# Designing an antibody Fv against a Zunongwangia Rho termination factor N-terminal domain-containing protein

Target sequence: MKKNKKIQDEEQYAILKSNGMSDEKACVIARNKEEIQQNAYHNYSYKELIVICREKGISVVDKIKKGDLIDLIIKHEA

Starting Fv, numbered sequentially along each chain: VH: QVQLQQPGADLVRPGVSVKLSCKASGYLFTMSIMNWVKQRPGQGLEWIGMIITLDGETRLSQKFKDKATLTVDKSSSTAYMQLSSPTSEDSAVYYCARLSFFNLKGWYWGQGTLVTVSA VL: DIVLTQSPASLTVSLGQRATISCRASKSLVSYGVQLLEWYQQKPGQPPKLLIYRASRLESGIPARFSGSGSRTDFTLTINPVEADDVATYYCQQTYSYPHTFGGGTKLEIK

Modelled complex:
């Protein structure tokens, strides 16, 4: 069921709109946020992602996979 | 570690336009809204406007529509604000402040640039 | 423009006491069930630092002695207990509509 995602999308839309975004952009970003965020972080190298984690204060265990590293970053940003 | 880098000070002659920079690092620059805020010495905070870093769309407060121009350079992850025809009224600290599309909390602020307009 | 009226303009408290800062908006700040009001702390020579977002949500890394409450037009920042590190000016901000506006600030001092 997509009820929680729809409610979250509406809240994100409201925040984006209230911070100056057009209706169209706010809707697209709110509905596609997770996919856009995942894809954007996959363009960073593993080394760059480690630097991002350090700057955000995210503890990273040895030999973590790139995908898990991205998940940690995204979860921290939520 | 500093996520938004602004020059600490800029000494400006009256009437000579100045372009303030705000360099982002370690983050998805194009997935954010960059705001600009003015604070005169000993006074409160005043929103100037915002720019969507992805495509350069801007919104300016009415007070600043003829004073400020906001731009971005995506290749250097840098946002700019140009102050046209500066006067003593423009002497202030100018902050850039970022809202990430991905956490949508309040703004993360740069350290500010103290602009001093002198004869 | 939405006017945010903060009170008091300055506040002096003893260490360990409760400090309460009020922010009143000239119109409701509710959009899609959220209160679009933030609280910031600013120390001299420093940029504002986010404390509370969406009226009542504590930002990561901010001590739990800071809390926000209120709804629609009446909002409160509470610091309990007050510590020496809390000497600063506090601002509320609305992002409900353009232009985004700030309250006039409240200076907190320790006796």
């Amino acid at each position: 069921m997509k009820k929680n995602k729809k409610i979250q999308d509406e809240e994100q839309y409201a925040i984006l709109k209230s911070n100056g975004m057009s209706d169209e952009k706010a809707c697209v970003i709110a509905r596609n946020k997770e996919e856009i965020q995942q894809n954007a972080y996959h363009n960073y190298s593993y080394k760059e992602l480690i630097v991002i984690c350090r700057e955000k204060g995210i503890s990273v265990v040895d030999k973590i996979k790139k995908g898990d590293l991205i998940d940690l970053i995204i979860k921290h940003e939520a | 570690q500093v996520q938004l880098q602004q020059p600490g000070a800029d000494l400006v002659r009256p009437g000579v336009s100045v372009k303030l920079s705000c360099k982002a690092s370690g983050y998805l620059f194009t997935m954010s809204i960059m705001n600009w805020v003015k604070q005169r010495p000993g006074q409160g905070l005043e929103w100037i406007g915002m720019i969507i870093t992805l495509d350069g769309e801007t919104r300016l407060s009415q007070k600043f529509k003829d004073k400020a121009t906001l731009t971005v350079d995506k290749s250097s992850s840098t946002a700019y604000m140009q102050l046209s025809s500066p006067t003593s009224e423009d002497s202030a600290v100018y902050y850039c402040a970022r809202l990430s599309f991905f956490n949508l909390k309040g703004w993360y602020w740069g350290q500010g640039t103290l602009v001093t307009v002198s004869a | 423009d939405i006017v945010l009226t903060q009170s008091p303009a300055s506040l002096t408290v003893s260490l360990g006491q409760r400090a309460t800062i009020s922010c009143r908006a000239s119109k409701s700040l509710v959009s899609y069930g959220v209160q679009l009001l933030e609280w910031y702390q600013q120390k001299p020579g420093q940029p504002p630092k986010l404390l509370i977002y969406r009226a009542s949500r504590l930002e990561s890394g901010i001590p739990a002695r800071f809390s926000g409450s209120g709804s629609r037009t009446d909002f409160t920042l509470t610091i309990n207990p007050v510590e020496a590190d809390d000497v600063a000016t506090y601002y509320c901000q609305q992002t409900y509509s353009y232009p985004h506006t700030f309250g006039g600030g409240t200076k907190l001092e320790i006796k």

All structures and binding outcomes here were predicted by computation, and none was measured in an assay.

## CDR-H3 and the surrounding loops

The first candidate had phenylalanine in place of heavy-chain Leu104, alanine in place of light-chain Leu36 and glycine in place of light-chain Arg57. It was predicted to bind worse than the starting design, which remained the incumbent. The leucine in CDR-H3 had rested against the target's helical Gln12, Ile15 and Leu16, and the arginine had formed a salt bridge with its Glu11. The new complex could not be placed reliably, so crowding and lost charge pairing were only possible causes.

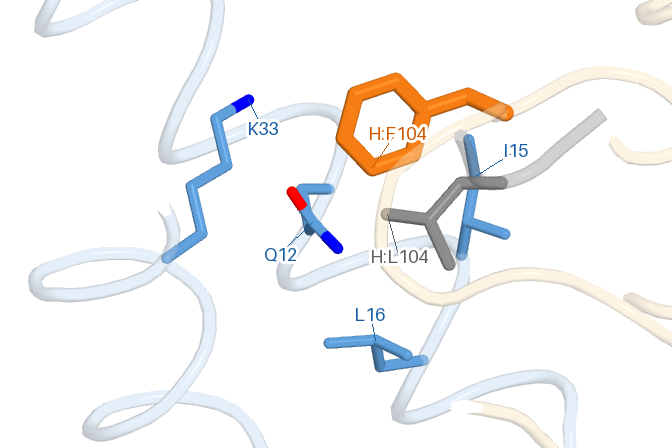
Phenylalanine (orange) in place of heavy-chain Leu104 (gray), with the target's Gln12, Ile15, Leu16 and Lys33 (blue). The close-ups each come from a single predicted structure, whose polar contacts are dashed; some don't hold up in repeat predictions, and the text doesn't count them.

Next came tryptophan in place of heavy-chain Tyr27 and leucine in place of light-chain Tyr98. Computed binding went up sharply, and this became the incumbent. In CDR-H1, the tyrosine had only grazed the target's Tyr44, whereas the larger indole lay against Tyr44 and Ile52, plausibly burying more nonpolar surface. The CDR-L3 leucine still touched the target's Gly20 but lost the hydrogen bond to its backbone, which heavy-chain Arg59 now supplied.

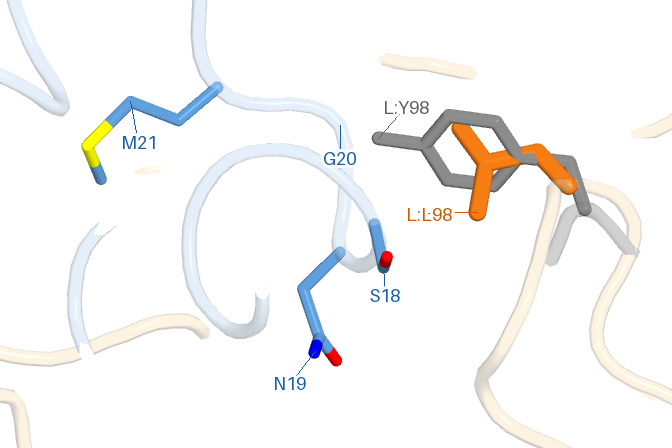
Leucine in place of light-chain Tyr98, with the target's Ser18, Asn19, Gly20 and Met21.

Three heavy-chain edits followed: glutamate in place of Ile33, valine in place of Ile52 and tyrosine in place of Phe102. The modelled interaction got much weaker, and they were dropped. The valine kept contact with the target's Met21, but the glutamate brought a charge against that nonpolar side chain, probably at a cost in desolvation. The tyrosine traded packing against the target's Lys33 and Ile36 for contact with Glu77.

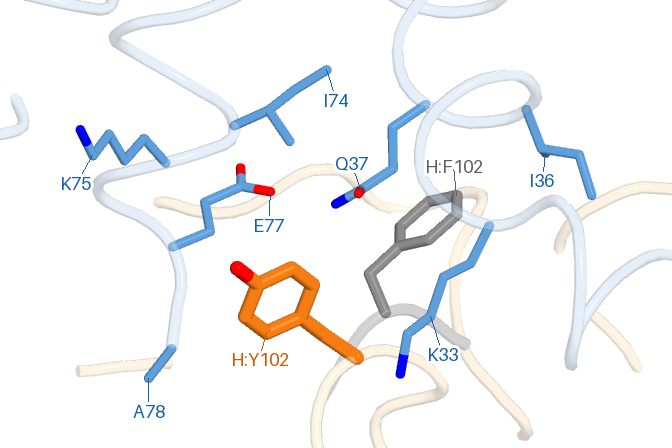
Tyrosine in place of heavy-chain Phe102, with target residues including Lys33, Ile36, Gln37 and Glu77.

Serine in place of heavy-chain Asp55, isoleucine in place of heavy-chain Leu104 and asparagine in place of light-chain Arg54 were predicted to diminish binding, so the incumbent stayed. The isoleucine met the same target residues as the leucine. The other edits removed salt bridges to the target's Lys25 and Glu11, a likelier explanation, since short neutral side chains could not replace that charge pairing.

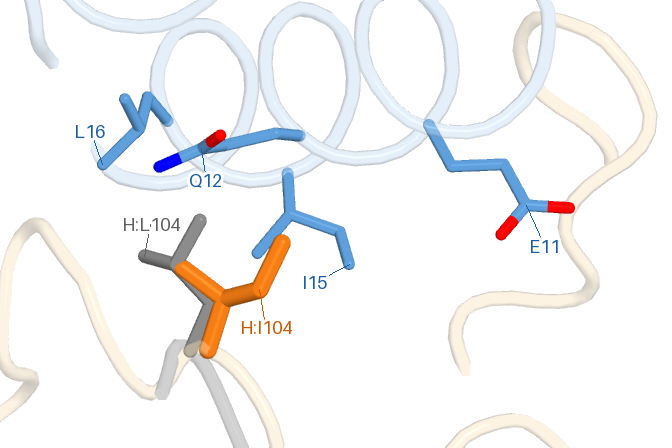
Isoleucine in place of heavy-chain Leu104, with the target's Glu11, Gln12, Ile15 and Leu16.

## The helices bearing the target's Ile36 and Ile15

With phenylalanine in place of heavy-chain Met31 and valine in place of light-chain Thr95, computed binding stayed about level, and neither edit was kept. The ring retained the methionine's contact with the target's Ile36 and also reached Ala40, without evident benefit. The valine, like the threonine, only brushed the target's Ser18 and Asn19.

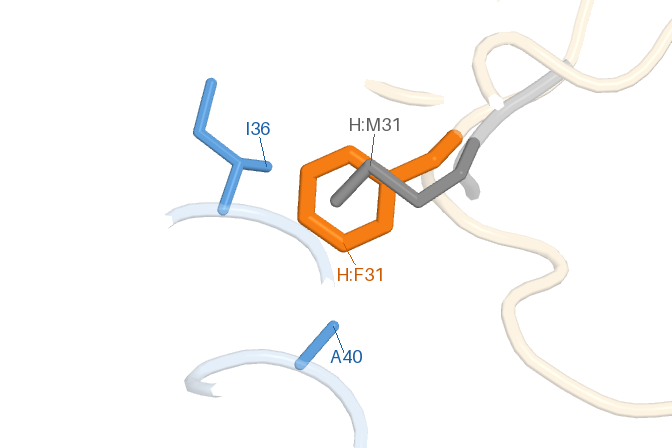
Phenylalanine in place of heavy-chain Met31, with the target's Ile36 and Ala40.

Another candidate carried methionine in place of heavy-chain Phe102 and leucine in place of light-chain Arg57. It was predicted to bind about as well as the incumbent, which stood. The methionine held the target's Lys33 and Gln37 but let go of Ile36, and both light-chain Arg54 and position 57 lost their salt bridges to Glu11. New backbone hydrogen bonds from heavy-chain Gly26 and Phe101 may have compensated.

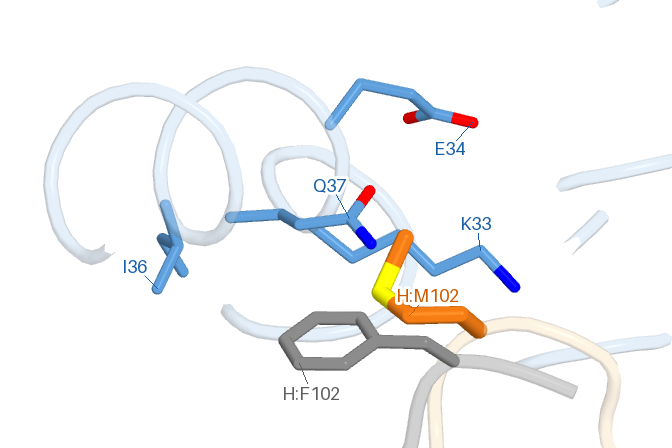
Methionine in place of heavy-chain Phe102, with the target's Lys33, Glu34, Ile36 and Gln37.

Proline in place of heavy-chain Thr53, proline in place of heavy-chain Leu104 and aspartate in place of light-chain Ser31 were predicted to boost binding, and all passed into the incumbent. The CDR-L1 aspartate turned a glancing contact into a salt bridge with the target's Lys17. Heavy-chain Pro104 kept the target's Gln12 and Ile15 while releasing Leu16, and heavy-chain Pro53 made no lasting contact. The prolines may have stiffened their loops, but no edit could be credited alone.

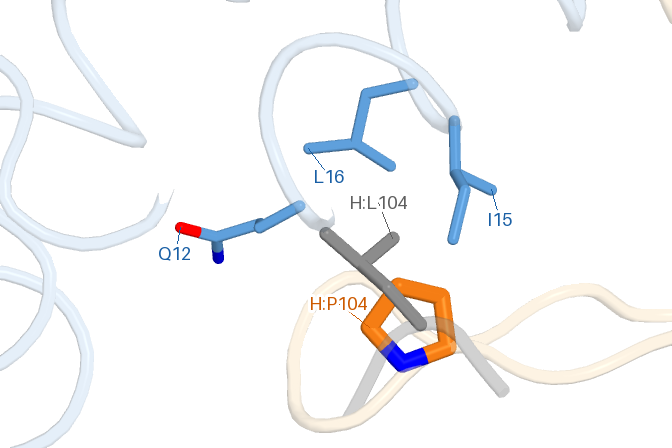
Proline in place of heavy-chain Leu104, with the target's Gln12, Ile15 and Leu16.

## CDR-H1 and the patch around the target's Tyr44

Tyrosine in place of heavy-chain Trp27, serine in place of light-chain Asp31 and valine in place of light-chain Thr95 made the Fv less likely to bind, by the model. The incumbent was retained. Its tryptophan had covered the target's Tyr44, Val51, Ile52 and Glu55 and hydrogen-bonded to Glu55, while the smaller tyrosine scarcely reached Tyr44. The serine gave up the salt bridge to the target's Lys17, and the valine lost a backbone hydrogen bond to Ser18.

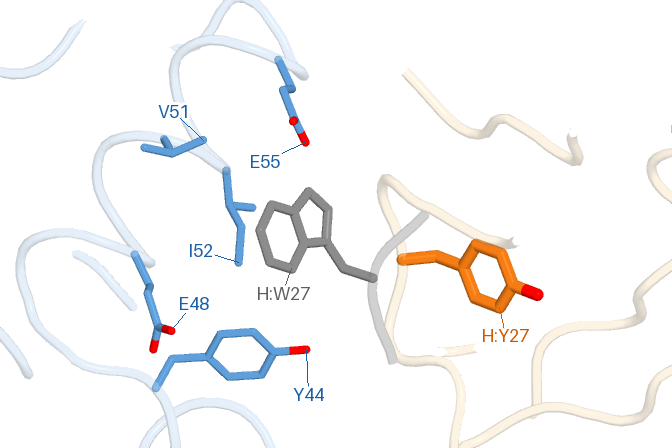
Tyrosine in place of heavy-chain Trp27, with the target's Tyr44, Glu48, Val51, Ile52 and Glu55.

Asparagine in place of heavy-chain Leu28 was paired with arginine in place of light-chain Tyr32. Computed binding went down, and both were discarded. The leucine had nestled among the target's Ala40, Tyr41 and Tyr44; the asparagine hydrogen-bonded to the Ala40 backbone but left Tyr41, suggesting that this patch preferred nonpolar cover. The arginine gained a salt bridge to the target's Glu10, but the one between light-chain Asp31 and the target's Lys17 disappeared.

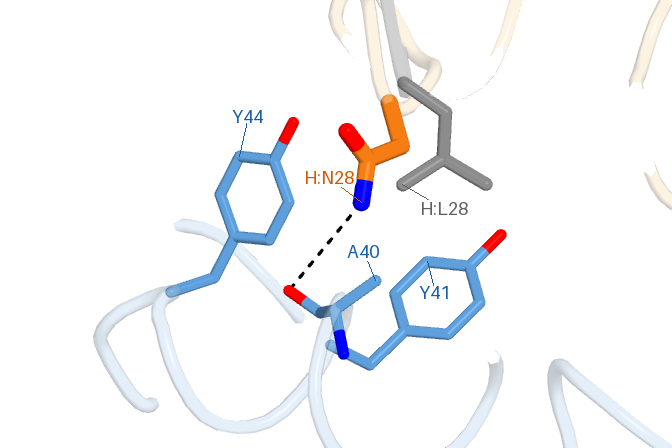
Asparagine in place of heavy-chain Leu28, with the target's Ala40, Tyr41 and Tyr44.

The heavy chain then received asparagine in place of Trp27, tyrosine in place of Met50 and methionine in place of Phe102. This candidate was predicted to bind far worse and was set aside. The asparagine offered just a backbone hydrogen bond to the target's Tyr44, abandoning the surface the indole had covered. That seemed the main loss, as the tyrosine added a hydrogen bond to the target's Gly20 and the methionine still met Ile36 and Gln37.

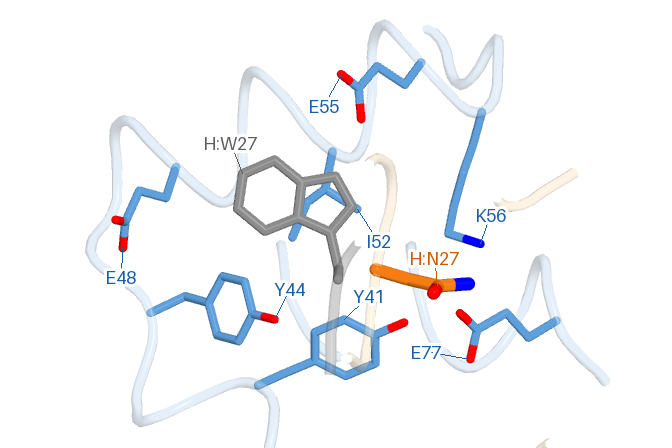
Asparagine in place of heavy-chain Trp27, with target residues including Tyr44, Ile52 and Glu55.

## CDR-H3 and CDR-L3

With asparagine in place of heavy-chain Arg59, phenylalanine in place of heavy-chain Pro104 and leucine in place of light-chain Ser97, the modelled interaction got much weaker, leaving the incumbent unchanged. The short asparagine lost the arginine's hydrogen bond to the target's Gly20 backbone, and the leucine stayed peripheral. Although the phenylalanine reached the target's Leu16, the Fv shifted and heavy-chain Trp27 left the target's Ile52. Added bulk may have disturbed the overall fit.

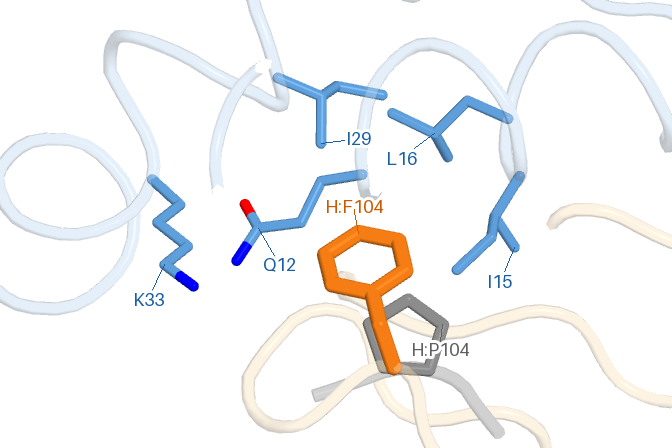
Phenylalanine in place of heavy-chain Pro104, with the target's Gln12, Ile15, Leu16, Ile29 and Lys33.

Arginine in place of heavy-chain Phe102, methionine in place of light-chain Arg54 and asparagine in place of light-chain Thr95 were predicted to diminish binding severely, and none was adopted. No trustworthy arrangement emerged to explain why. The edits had put a charge where a ring met the target's Ile36 and Gln37, removed a partner for its Glu11 and altered a residue beside its Ser18 and Asn19.

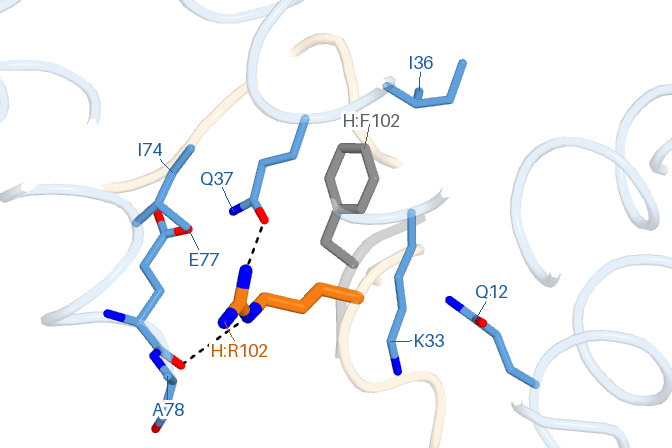
Arginine in place of heavy-chain Phe102, with target residues including Lys33, Ile36 and Gln37.

The following candidate had methionine in place of both heavy-chain Phe101 and light-chain Tyr32. It was less likely to bind, by the model, and the incumbent held. The contacts did not explain this: the heavy-chain methionine kept the target's Met21 and Ile29 and added Leu16, while the light-chain one kept Tyr13 and Ala14 and added Glu10. Rigid rings may have fitted better than flexible chains.

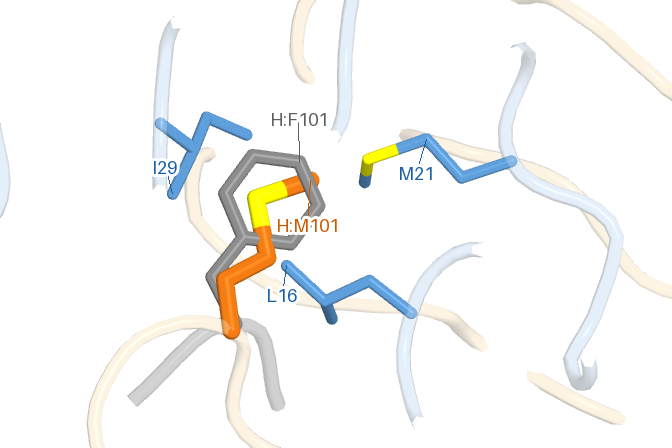
Methionine in place of heavy-chain Phe101, with the target's Leu16, Met21 and Ile29.

Phenylalanine in place of heavy-chain Met31 and valine in place of light-chain Thr95 returned, now with aspartate in place of heavy-chain Ser100. Computed binding went up, making this the incumbent. The ring added the target's Ile36 to an existing contact with Ala40, and the valine kept the backbone hydrogen bond to Ser18. The aspartate hardly met the target, and light-chain Asp31 lost its salt bridge, so the contacts explained little. The returning pair had been neutral earlier, pointing tentatively to the aspartate or to the changed background.

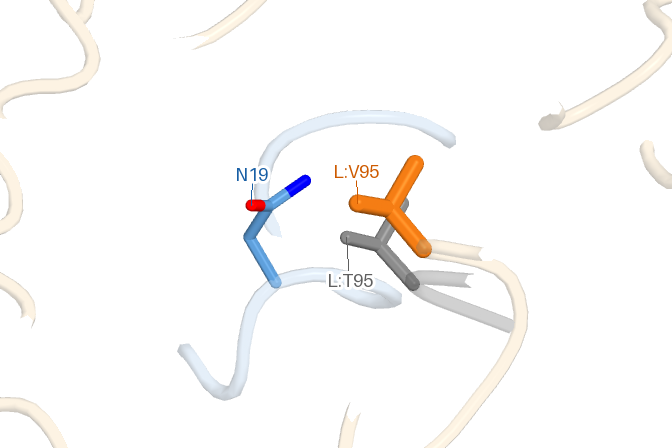
Valine in place of light-chain Thr95, with the target's Asn19.

## CDR-H2 and the heavy-chain aromatics

Tyrosine in place of heavy-chain Glu57, together with leucine in place of light-chain Arg57, was predicted to bind worse and was not kept. The CDR-H2 glutamate had paired with the target's Lys25 and hydrogen-bonded to the Ser22 backbone; the neutral ring did neither. The leucine lost the salt bridge to the target's Glu11, but an earlier candidate had tolerated that edit, making the glutamate the likelier loss.

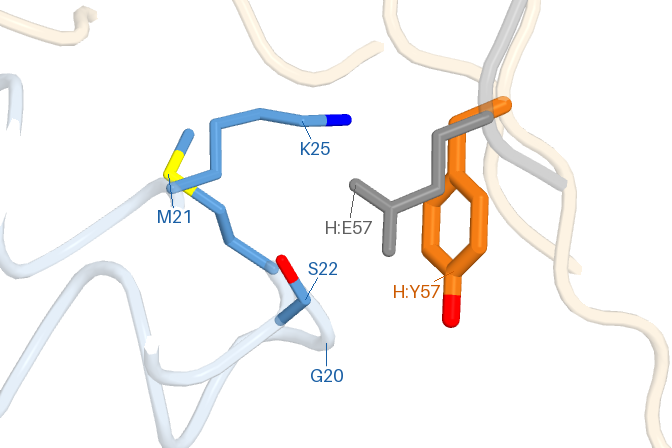
Tyrosine in place of heavy-chain Glu57, with the target's Gly20, Met21, Ser22 and Lys25.

With glutamate in place of heavy-chain Phe101, aspartate in place of heavy-chain Phe102 and tyrosine in place of light-chain Ser97, computed binding fell steeply, and the incumbent remained. The model found no dependable complex. The rings had covered the target's Met21, Ile29 and Ile36, largely nonpolar surface where carboxylates would probably be costly to bury.

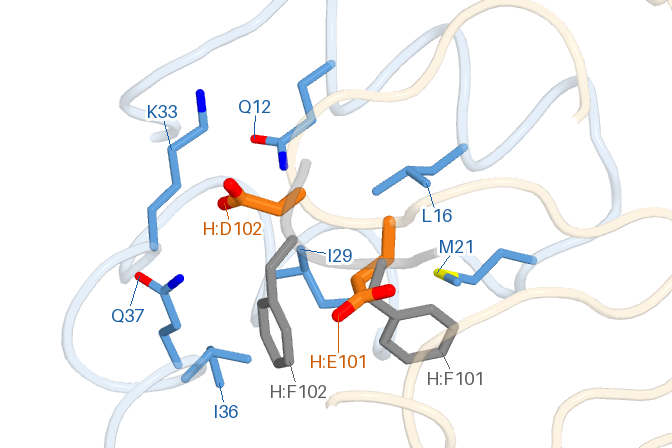
Glutamate and aspartate in place of heavy-chain Phe101 and Phe102, with target residues including Met21, Ile29, Lys33 and Ile36.

A further heavy-chain candidate combined tyrosine in place of Trp27, methionine in place of Leu99 and leucine in place of Phe102. The modelled interaction got far weaker, and it was dropped. The methionine preserved contacts with the target's Ile15 and Asn19, and the leucine those with Ile36 and Gln37. The tyrosine again made only fleeting contact with the target's Tyr44, so losing the indole was the most apparent cause.

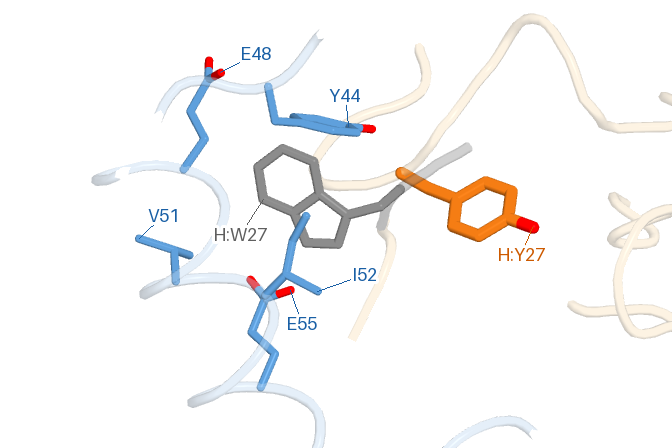
Tyrosine in place of heavy-chain Trp27, with the target's Tyr44, Glu48, Val51, Ile52 and Glu55.

## The whole interface

The best design carried heavy-chain Trp27, Phe31, Pro53, Asp100 and Pro104 and light-chain Asp31, Val95 and Leu98. It was predicted to bind far better than the start, with a confidently modelled interface.

Final sequence: VH: QVQLQQPGADLVRPGVSVKLSCKASGWLFTFSIMNWVKQRPGQGLEWIGMIIPLDGETRLSQKFKDKATLTVDKSSSTAYMQLSSPTSEDSAVYYCARLDFFNPKGWYWGQGTLVTVSA VL: DIVLTQSPASLTVSLGQRATISCRASKSLVDYGVQLLEWYQQKPGQPPKLLIYRASRLESGIPARFSGSGSRTDFTLTINPVEADDVATYYCQQVYSLPHTFGGGTKLEIK

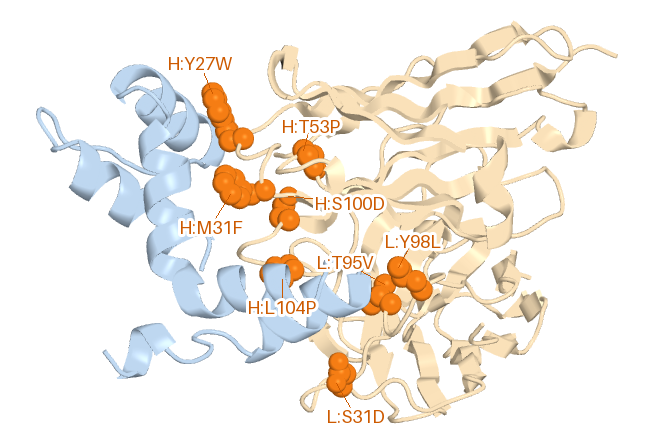
The final complex, with the target in pale blue, the Fv in pale orange and side chains that differed from the start as orange spheres.

Because the edits came in groups, each preference was an inference. The predictions most consistently favored tryptophan at heavy-chain 27, spanning the target's Tyr44, Val51 and Ile52 and hydrogen-bonding to Glu55, with nonpolar heavy-chain Leu28 beside it. In CDR-H3, they favored phenylalanine at 101 over the target's Met21 and Ile29, a hydrophobic residue such as phenylalanine at 102 by Ile36, and compact proline at 104 against Gln12 and Ile15.

Among polar contacts, they favored acidic heavy-chain Asp55 and Glu57 facing the target's Lys25, and heavy-chain Arg59 reaching the Gly20 backbone, with light-chain Leu98 alongside. Light-chain Arg54 and Arg57 complemented the target's Glu11, although one candidate lost those bridges without a net predicted penalty. The changes to avoid, by these predictions, were smaller residues at heavy-chain 27, charges at heavy-chain 33, 101 or 102, a bulky ring at heavy-chain 104, and loss of the acids facing the target's Lys25.